Student: Which surface does this 65-residue minibinder cover on its target, oxidized purine nucleoside triphosphate hydrolase from Agaricomycetes?

Target: MADVPPGVVHSEPLVETASGGADVKWTAYEKTKQYTNAFILQDGKILLGYKKRGIGEGLWNGFGGKVEPGETPAQAAVRELKEEAGIEAPLRECGTLFFHVPGLENAFDIRLFVANEYSGEIIETDEMRPRWFSTGDATADLEPIPYAKMWADDVYWIPHLLAGEKFAGRADFTADSNTMTKYWFGKEVEA

Starting binder: MSEAEREFQREADRLHRRMRALAETDESERLKELARELMRIIYSGDPEALKRLMEEFDEHEREVQ

Predicted complex (target, then binder):
Amino acid sequence: MADVPPGVVHSEPLVETASGGADVKWTAYEKTKQYTNAFILQDGKILLGYKKRGIGEGLWNGFGGKVEPGETPAQAAVRELKEEAGIEAPLRECGTLFFHVPGLENAFDIRLFVANEYSGEIIETDEMRPRWFSTGDATADLEPIPYAKMWADDVYWIPHLLAGEKFAGRADFTADSNTMTKYWFGKEVEA
Amino acid sequence: MSEAEREFQREADRLHRRMRALAETDESERLKELARELMRIIYSGDPEALKRLMEEFDEHEREVQ
Repeated sequence: MADVPPGVVHSEPLVETASGGADVKWTAYEKTKQYTNAFILQDGKILLGYKKRGIGEGLWNGFGGKVEPGETPAQAAVRELKEEAGIEAPLRECGTLFFHVPGLENAFDIRLFVANEYSGEIIETDEMRPRWFSTGDATADLEPIPYAKMWADDVYWIPHLLAGEKFAGRADFTADSNTMTKYWFGKEVEA
Repeated sequence: MSEAEREFQREADRLHRRMRALAETDESERLKELARELMRIIYSGDPEALKRLMEEFDEHEREVQ
């Protein structure tokens, strides 16, 4: 089985699918904070939001935020999806990611969620501008997933999300968060 | 990891950084398509496809700059 980086949480054995960056040790960290990231994946399209402010401002991402005291990650994912996009969905966990960014107090322990249906009306909020993207080639109505305007790691795990494969990984970023200094990604193997 | 696999990852990462840098000023459909194709190539691990994509990106970059 693969050598899983420090900080990556998984319940099943993983197989490495990508790794790279500098030949350096994983950066040490003292504290972590839990975050969520949720996606709606329906009929060959995926719902993303343009982040208007805060960490990741100017990039497209799923919907999520900090897990608050007294919440489970699943509860936080549901709450954040409602707050940021106005919708509810039967979210299920689909992966985990661990990020380190120099200069930030905490490393990020991210739980990722997906649903194939939702209820309510998608709305733009002060934090996010939602939009549908094609999961394949561009169509008349939909642009392809905008990987060049997303975090650098997304190309390594979104394909697993789209394939229904549970994944996990770690990325250590540069201080400006623009590139990965070291990364590892994997997916679960069948038992 | 083999030397060939390391070279593939280095080349893919370099291309991805170039695409993300160009995306700061280029909103074209062509760049979006190239970035998606890079994702497919990273997933497949096909070095010949990566080489062809690099050539296509170089051509696009010259056209928009």

Tutor: The site comprises a long loop, the helix after it, and neighboring strands and loops. All structures and binding outcomes here are computed predictions, not assay measurements.

Student: What does Glu29Arg + Lys32Phe do in the binder's second helix?

Tutor: The starting binder cannot be placed reliably, so its contacts are unknown. The mutant ranks far better and becomes the current lead. Arg29 forms a salt bridge with target Glu143, touches Ala138 and hydrogen-bonds to the Thr139 backbone, while Phe32 rests on target Pro144, Pro146 and Lys149. Charge pairing and nonpolar packing may both contribute.

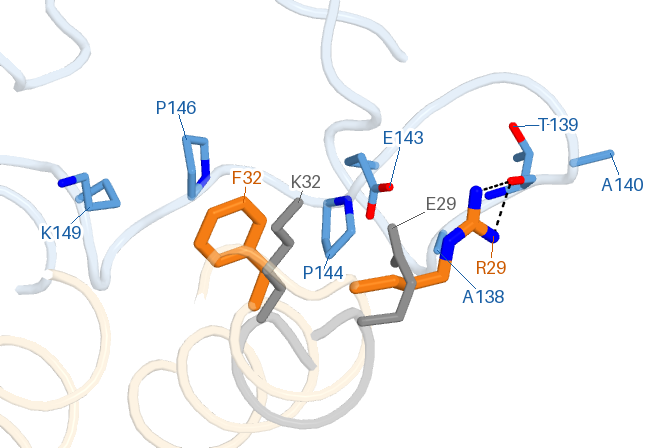
Glu29Arg + Lys32Phe near target Glu143, Pro144 and Pro146, with old side chains gray, new ones orange and target residues blue. Only one of the repeated predictions is pictured each time, with dashes for its possible hydrogen bonds; the text counts only contacts that most of the models share.

Student: And Arg17Gln, in the first helix, where arginine touches target Thr179?

Tutor: It is a better predicted binder and takes over as the current lead. Glutamine touches the same threonine, so the contacts don't explain the gain.

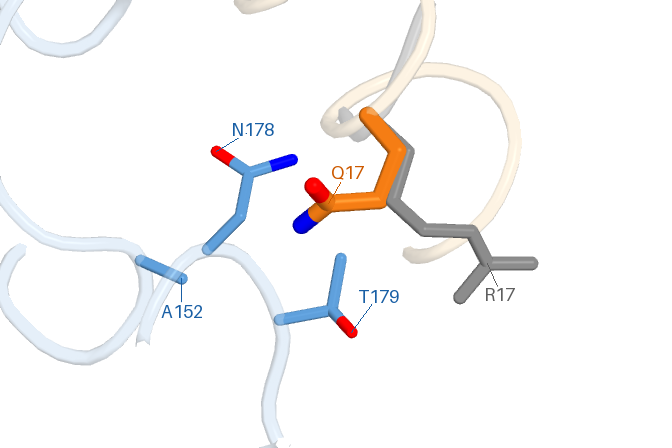
Arg17Gln beside target Asn178 and Thr179.

Student: What about Arg36Gln + Met39Ala, in the second helix?

Tutor: Arg36 contacts target Gly136, Pro144 and Tyr147 and pairs with Asp137; Met39 lies against Tyr147, Val155 and Pro159. The change is computed to be favorable, and both mutations join the current lead. Gln36 keeps Pro144 and Tyr147 and hydrogen-bonds to the target's Ser134 backbone, while Ala39 still reaches Tyr147 and Val155. Smaller side chains may seat the helix more comfortably, though neither earns separate credit.

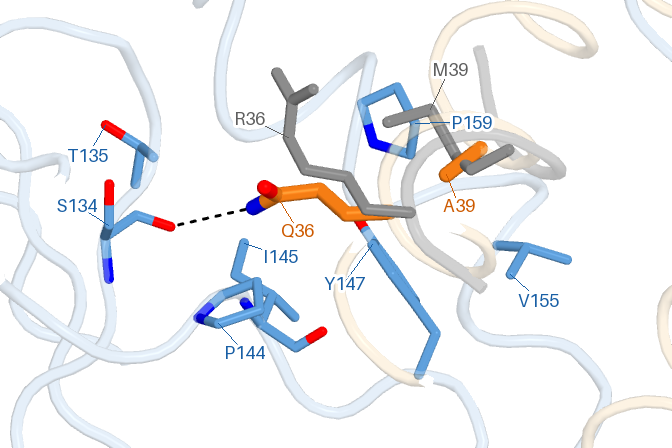
Arg36Gln + Met39Ala near target Ser134, Tyr147 and Val155.

Student: Nearby, binder Ala35 only grazes target Tyr147 and Ala148. Does Ala35Gly matter?

Tutor: It ranks about the same, so the current lead stays. Glycine just brushes Tyr147, and the lost methyl probably contributes little.

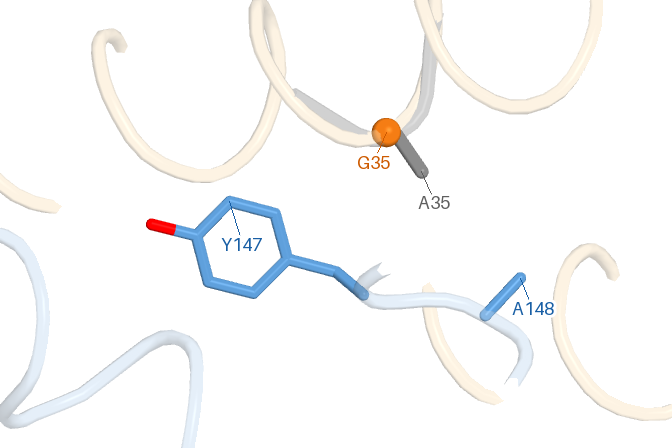
Ala35Gly beside target Tyr147 and Ala148.

Student: How does Gln17Lys + Glu33Arg fare? Gln17 touches target Thr179, and Glu33, in the second helix, skims Pro144.

Tutor: The calculation has no clear preference. Both contacts persist, and neither new charge finds a salt bridge. Lysine's tolerance suggests that charge alone is not Arg17's drawback.

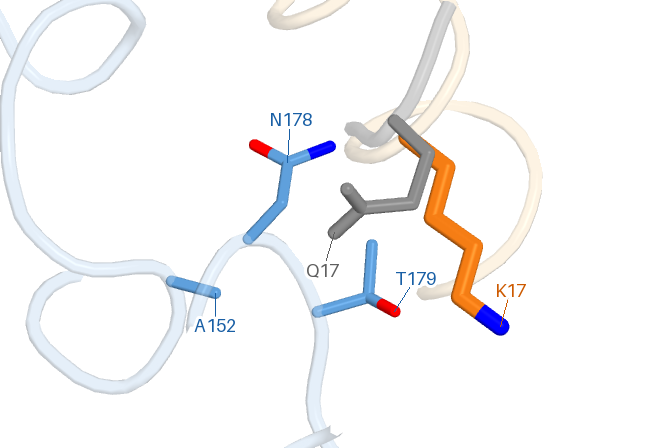
Gln17Lys near target Asn178 and Thr179.

Student: And Met19Tyr + Ala39Leu? Met19, in the first helix, grazes target Ala148, while Ala39 meets Tyr147 and Val155.

Tutor: This is a far poorer predicted binder, with no dependable placement from which to read contacts. Either larger side chain might crowd the interface.

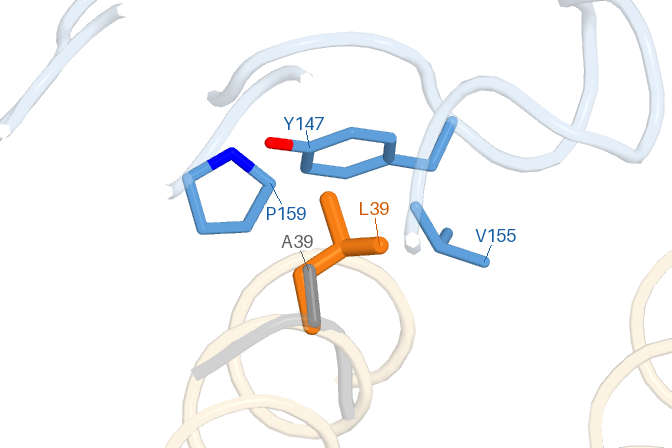
Ala39Leu overlaid on the current lead's pose, near target Tyr147, Val155 and Pro159.

Student: What happens with Arg29Glu + Ile42Arg, both in the second helix?

Tutor: In the current lead, Arg29 pairs with target Glu143, touches Pro144 and hydrogen-bonds to the Ala140 and Leu142 backbones; Ile42 rests on Val155 and Tyr156. The mutant ranks far worse. Glu29 retains only a glancing touch on Pro144, while Arg42 keeps both neighbors and hydrogen-bonds to Tyr156. Repulsion from Glu143, a charge on a nonpolar patch, or both could be responsible.

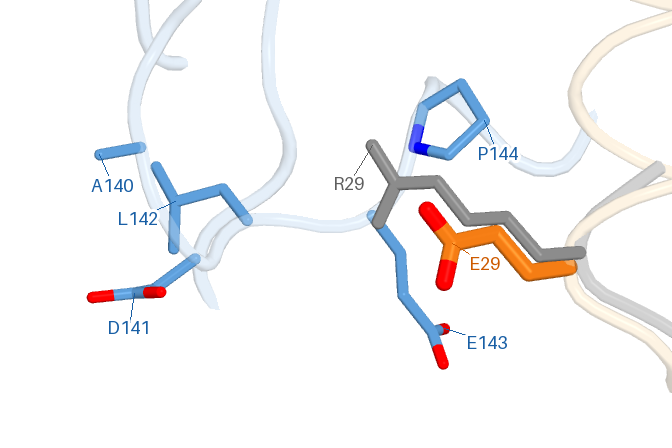
Arg29Glu near target Ala140, Leu142 and Glu143.

Student: Ala39Ile + Ile42Gln changes the residues covering target Tyr147, Val155 and Tyr156. How does it compare?

Tutor: It is strongly disfavored by the calculation. Ile39 keeps alanine's partners, but Gln42 trades its packing for a hydrogen bond to Tyr156. Lost nonpolar contact may hurt, as may branched bulk at binder position 39.

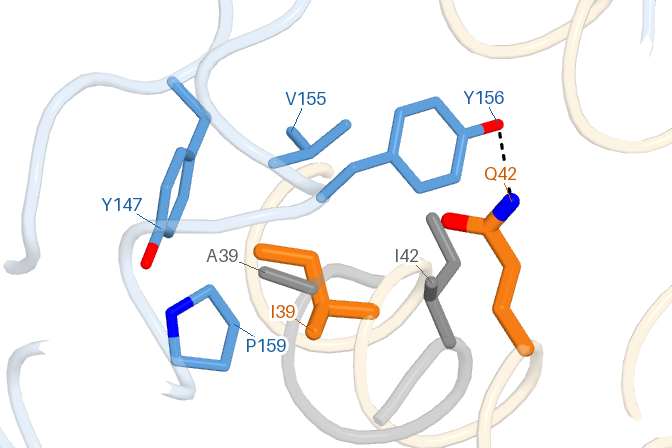
Ala39Ile + Ile42Gln near target Tyr147, Val155 and Tyr156.

Student: What of Arg20Gln + Ala39Trp?

Tutor: From the first helix, Arg20 lies across target Ala148 and Ala152 and hydrogen-bonds to the Met150 backbone and to Asn178's backbone and side chain. Ala39 meets Tyr147 and Val155. The pair is computed to be highly unfavorable. Gln20 loses Ala152 and Asn178, and Trp39 exchanges Tyr147 for Pro159. Glutamine may be too short, tryptophan too large, or both.

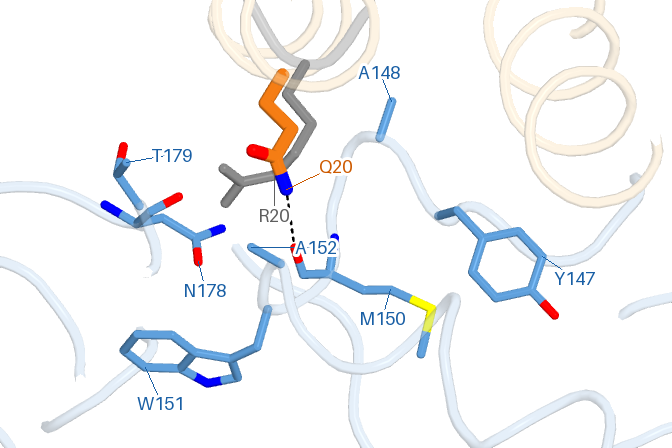
Arg20Gln near target Met150, Ala152 and Asn178.

Student: Does Gln17Tyr, at the contact with target Thr179, change anything?

Tutor: Predicted binding is about level. The ring also lies against Thr179, which apparently accepts varied neighbors.

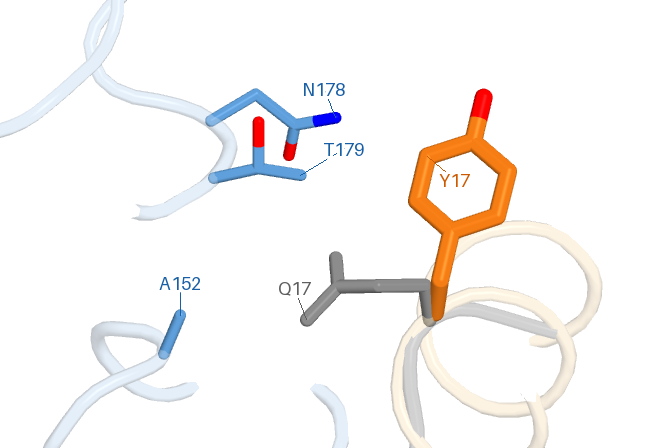
Gln17Tyr beside target Asn178 and Thr179.

Student: And Asp13Ala + Glu24Gln, in the first helix? Asp13 hydrogen-bonds to target Tyr156, and Glu24 scarcely reaches Lys149.

Tutor: The ranking hardly moves. Ala13 only brushes target Tyr156 and Tyr183, and Gln24 stays marginal. The hydrogen bond seems dispensable, although a new salt bridge from binder Arg40 to target Asp137 could compensate.

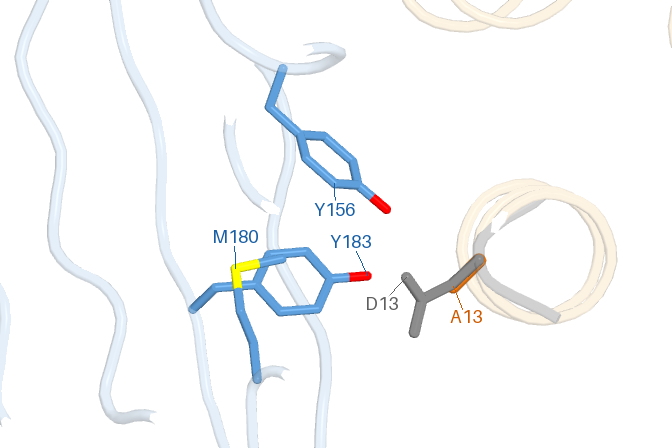
Asp13Ala near target Tyr156 and Tyr183.

Student: How about Met1His + Gln17Ser? Met1, at the binder's tip, touches target Glu16, and Gln17 touches Thr179.

Tutor: It is computed to be roughly neutral. His1 hydrogen-bonds to Glu16, while Ser17 has no lasting partner, suggesting that the Thr179 contact is optional.

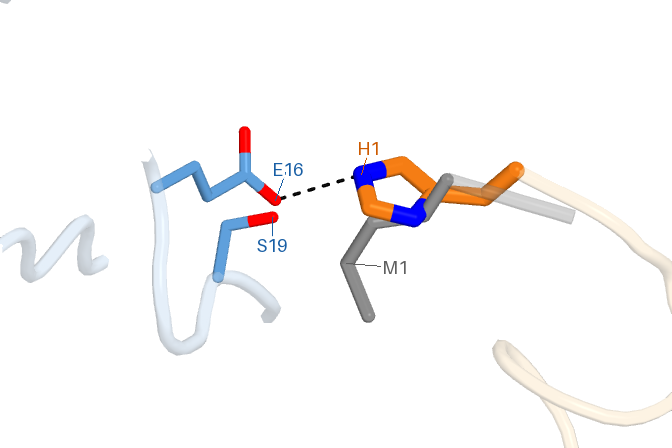
Met1His near target Glu16 and Ser19.

Student: Asp13Trp + Glu24Gln again alters the bond to target Tyr156 and the light touch on Lys149. What follows?

Tutor: It ranks alongside the current lead. Trp13 settles against target Tyr183 instead, and Gln24 still skims Lys149. Binder position 13 seems to have room to spare.

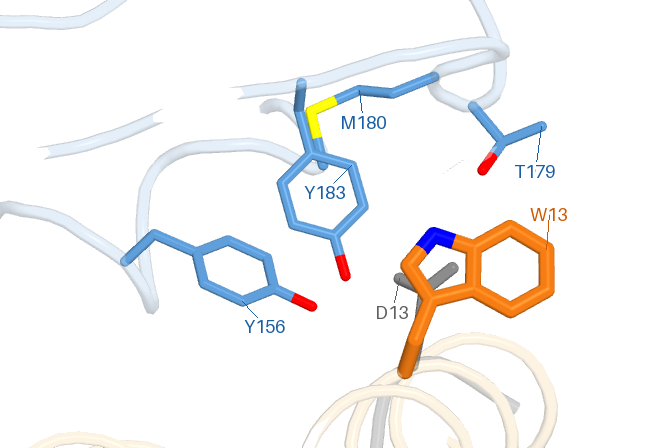
Asp13Trp near target Tyr156 and Tyr183.

Student: What about Glu24Asp + Glu33Asp, shortening the acids that graze target Lys149 and Pro144?

Tutor: The mutant is neither favored nor disfavored. Asp24 gains a salt bridge with Lys149, and Asp33 remains peripheral. Competition from water may offset the new pairing.

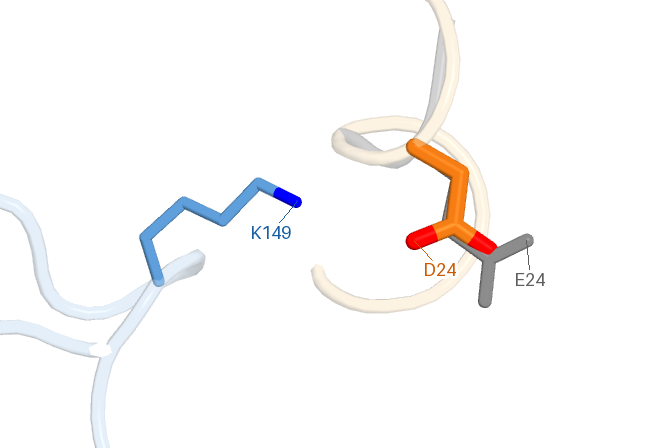
Glu24Asp beside target Lys149.

Student: And Glu24Asp + Phe32Tyr? Glu24 brushes target Lys149, while Phe32 covers Pro146, Ala148 and Lys149.

Tutor: It is a comparable predicted binder. Asp24 again pairs with Lys149, and Tyr32 keeps the ring's contacts while adding Pro144. The hydroxyl probably matters little beside the shared ring.

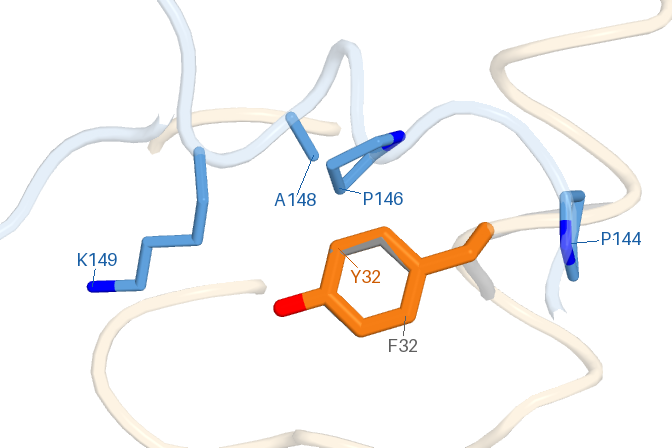
Phe32Tyr near target Pro144, Pro146, Ala148 and Lys149.

Student: How does Arg29Lys do, given arginine's hold on target Glu143 and the loop backbone?

Tutor: It ranks much the same. Lysine hydrogen-bonds to the target's Ala140 backbone and lies against Glu143 and Pro144. A long, positive side chain may suffice without the salt bridge itself.

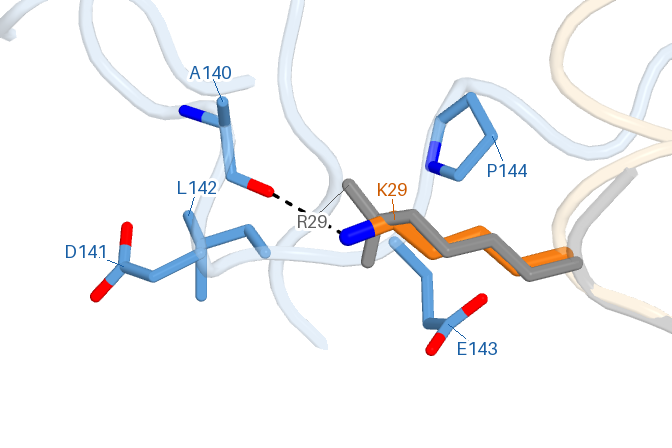
Arg29Lys near target Ala140, Glu143 and Pro144.

Student: And Met1Asn + Glu24Gln, where the old residues touch target Glu16 and, faintly, Lys149?

Tutor: The prediction is essentially unchanged. Asn1 hydrogen-bonds to Glu16 and Gln24 still grazes Lys149, so both positions look permissive.

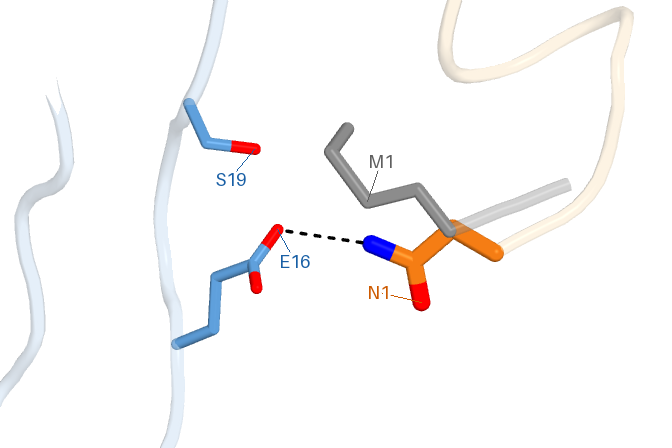
Met1Asn near target Glu16 and Ser19.

Student: Which design comes out best overall?

Tutor: The current lead, Arg17Gln + Glu29Arg + Lys32Phe + Arg36Gln + Met39Ala. It ranks far better than the start and has a confidently predicted interface, though several mutants roughly match it.

Its sequence: MSEAEREFQREADRLHQRMRALAETDESRRLFELAQELARIIYSGDPEALKRLMEEFDEHEREVQ

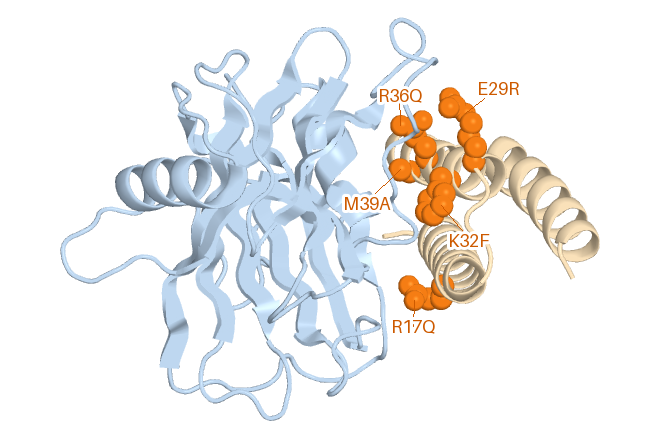
The whole complex, with the target pale blue, the binder pale orange and side chains that differ from the start as orange spheres.

Student: So what does this target want from a binder?

Tutor: Along the target's long loop, the predictions favor arginine or lysine at binder position 29, near Glu143, and phenylalanine or tyrosine at 32, over Pro146 and Lys149. They prefer binder Gln36 together with a small Ala39 against target Tyr147. They also support keeping the binder's long Arg20, which reaches target Met150 and Asn178, and nonpolar Ile42, on Val155 and Tyr156. Binder His16, Ala23 and Tyr43 add contacts, but no mutant tests them. Positions 1, 13, 24 and 33 tolerate change, as does 17, where glutamine outranks arginine.

The predictions disfavor mutants with an acid at 29, glutamine at 20, a polar or charged residue at 42, or leucine, isoleucine or tryptophan at 39. Each of those warnings comes from paired mutations, so the individual costs remain uncertain.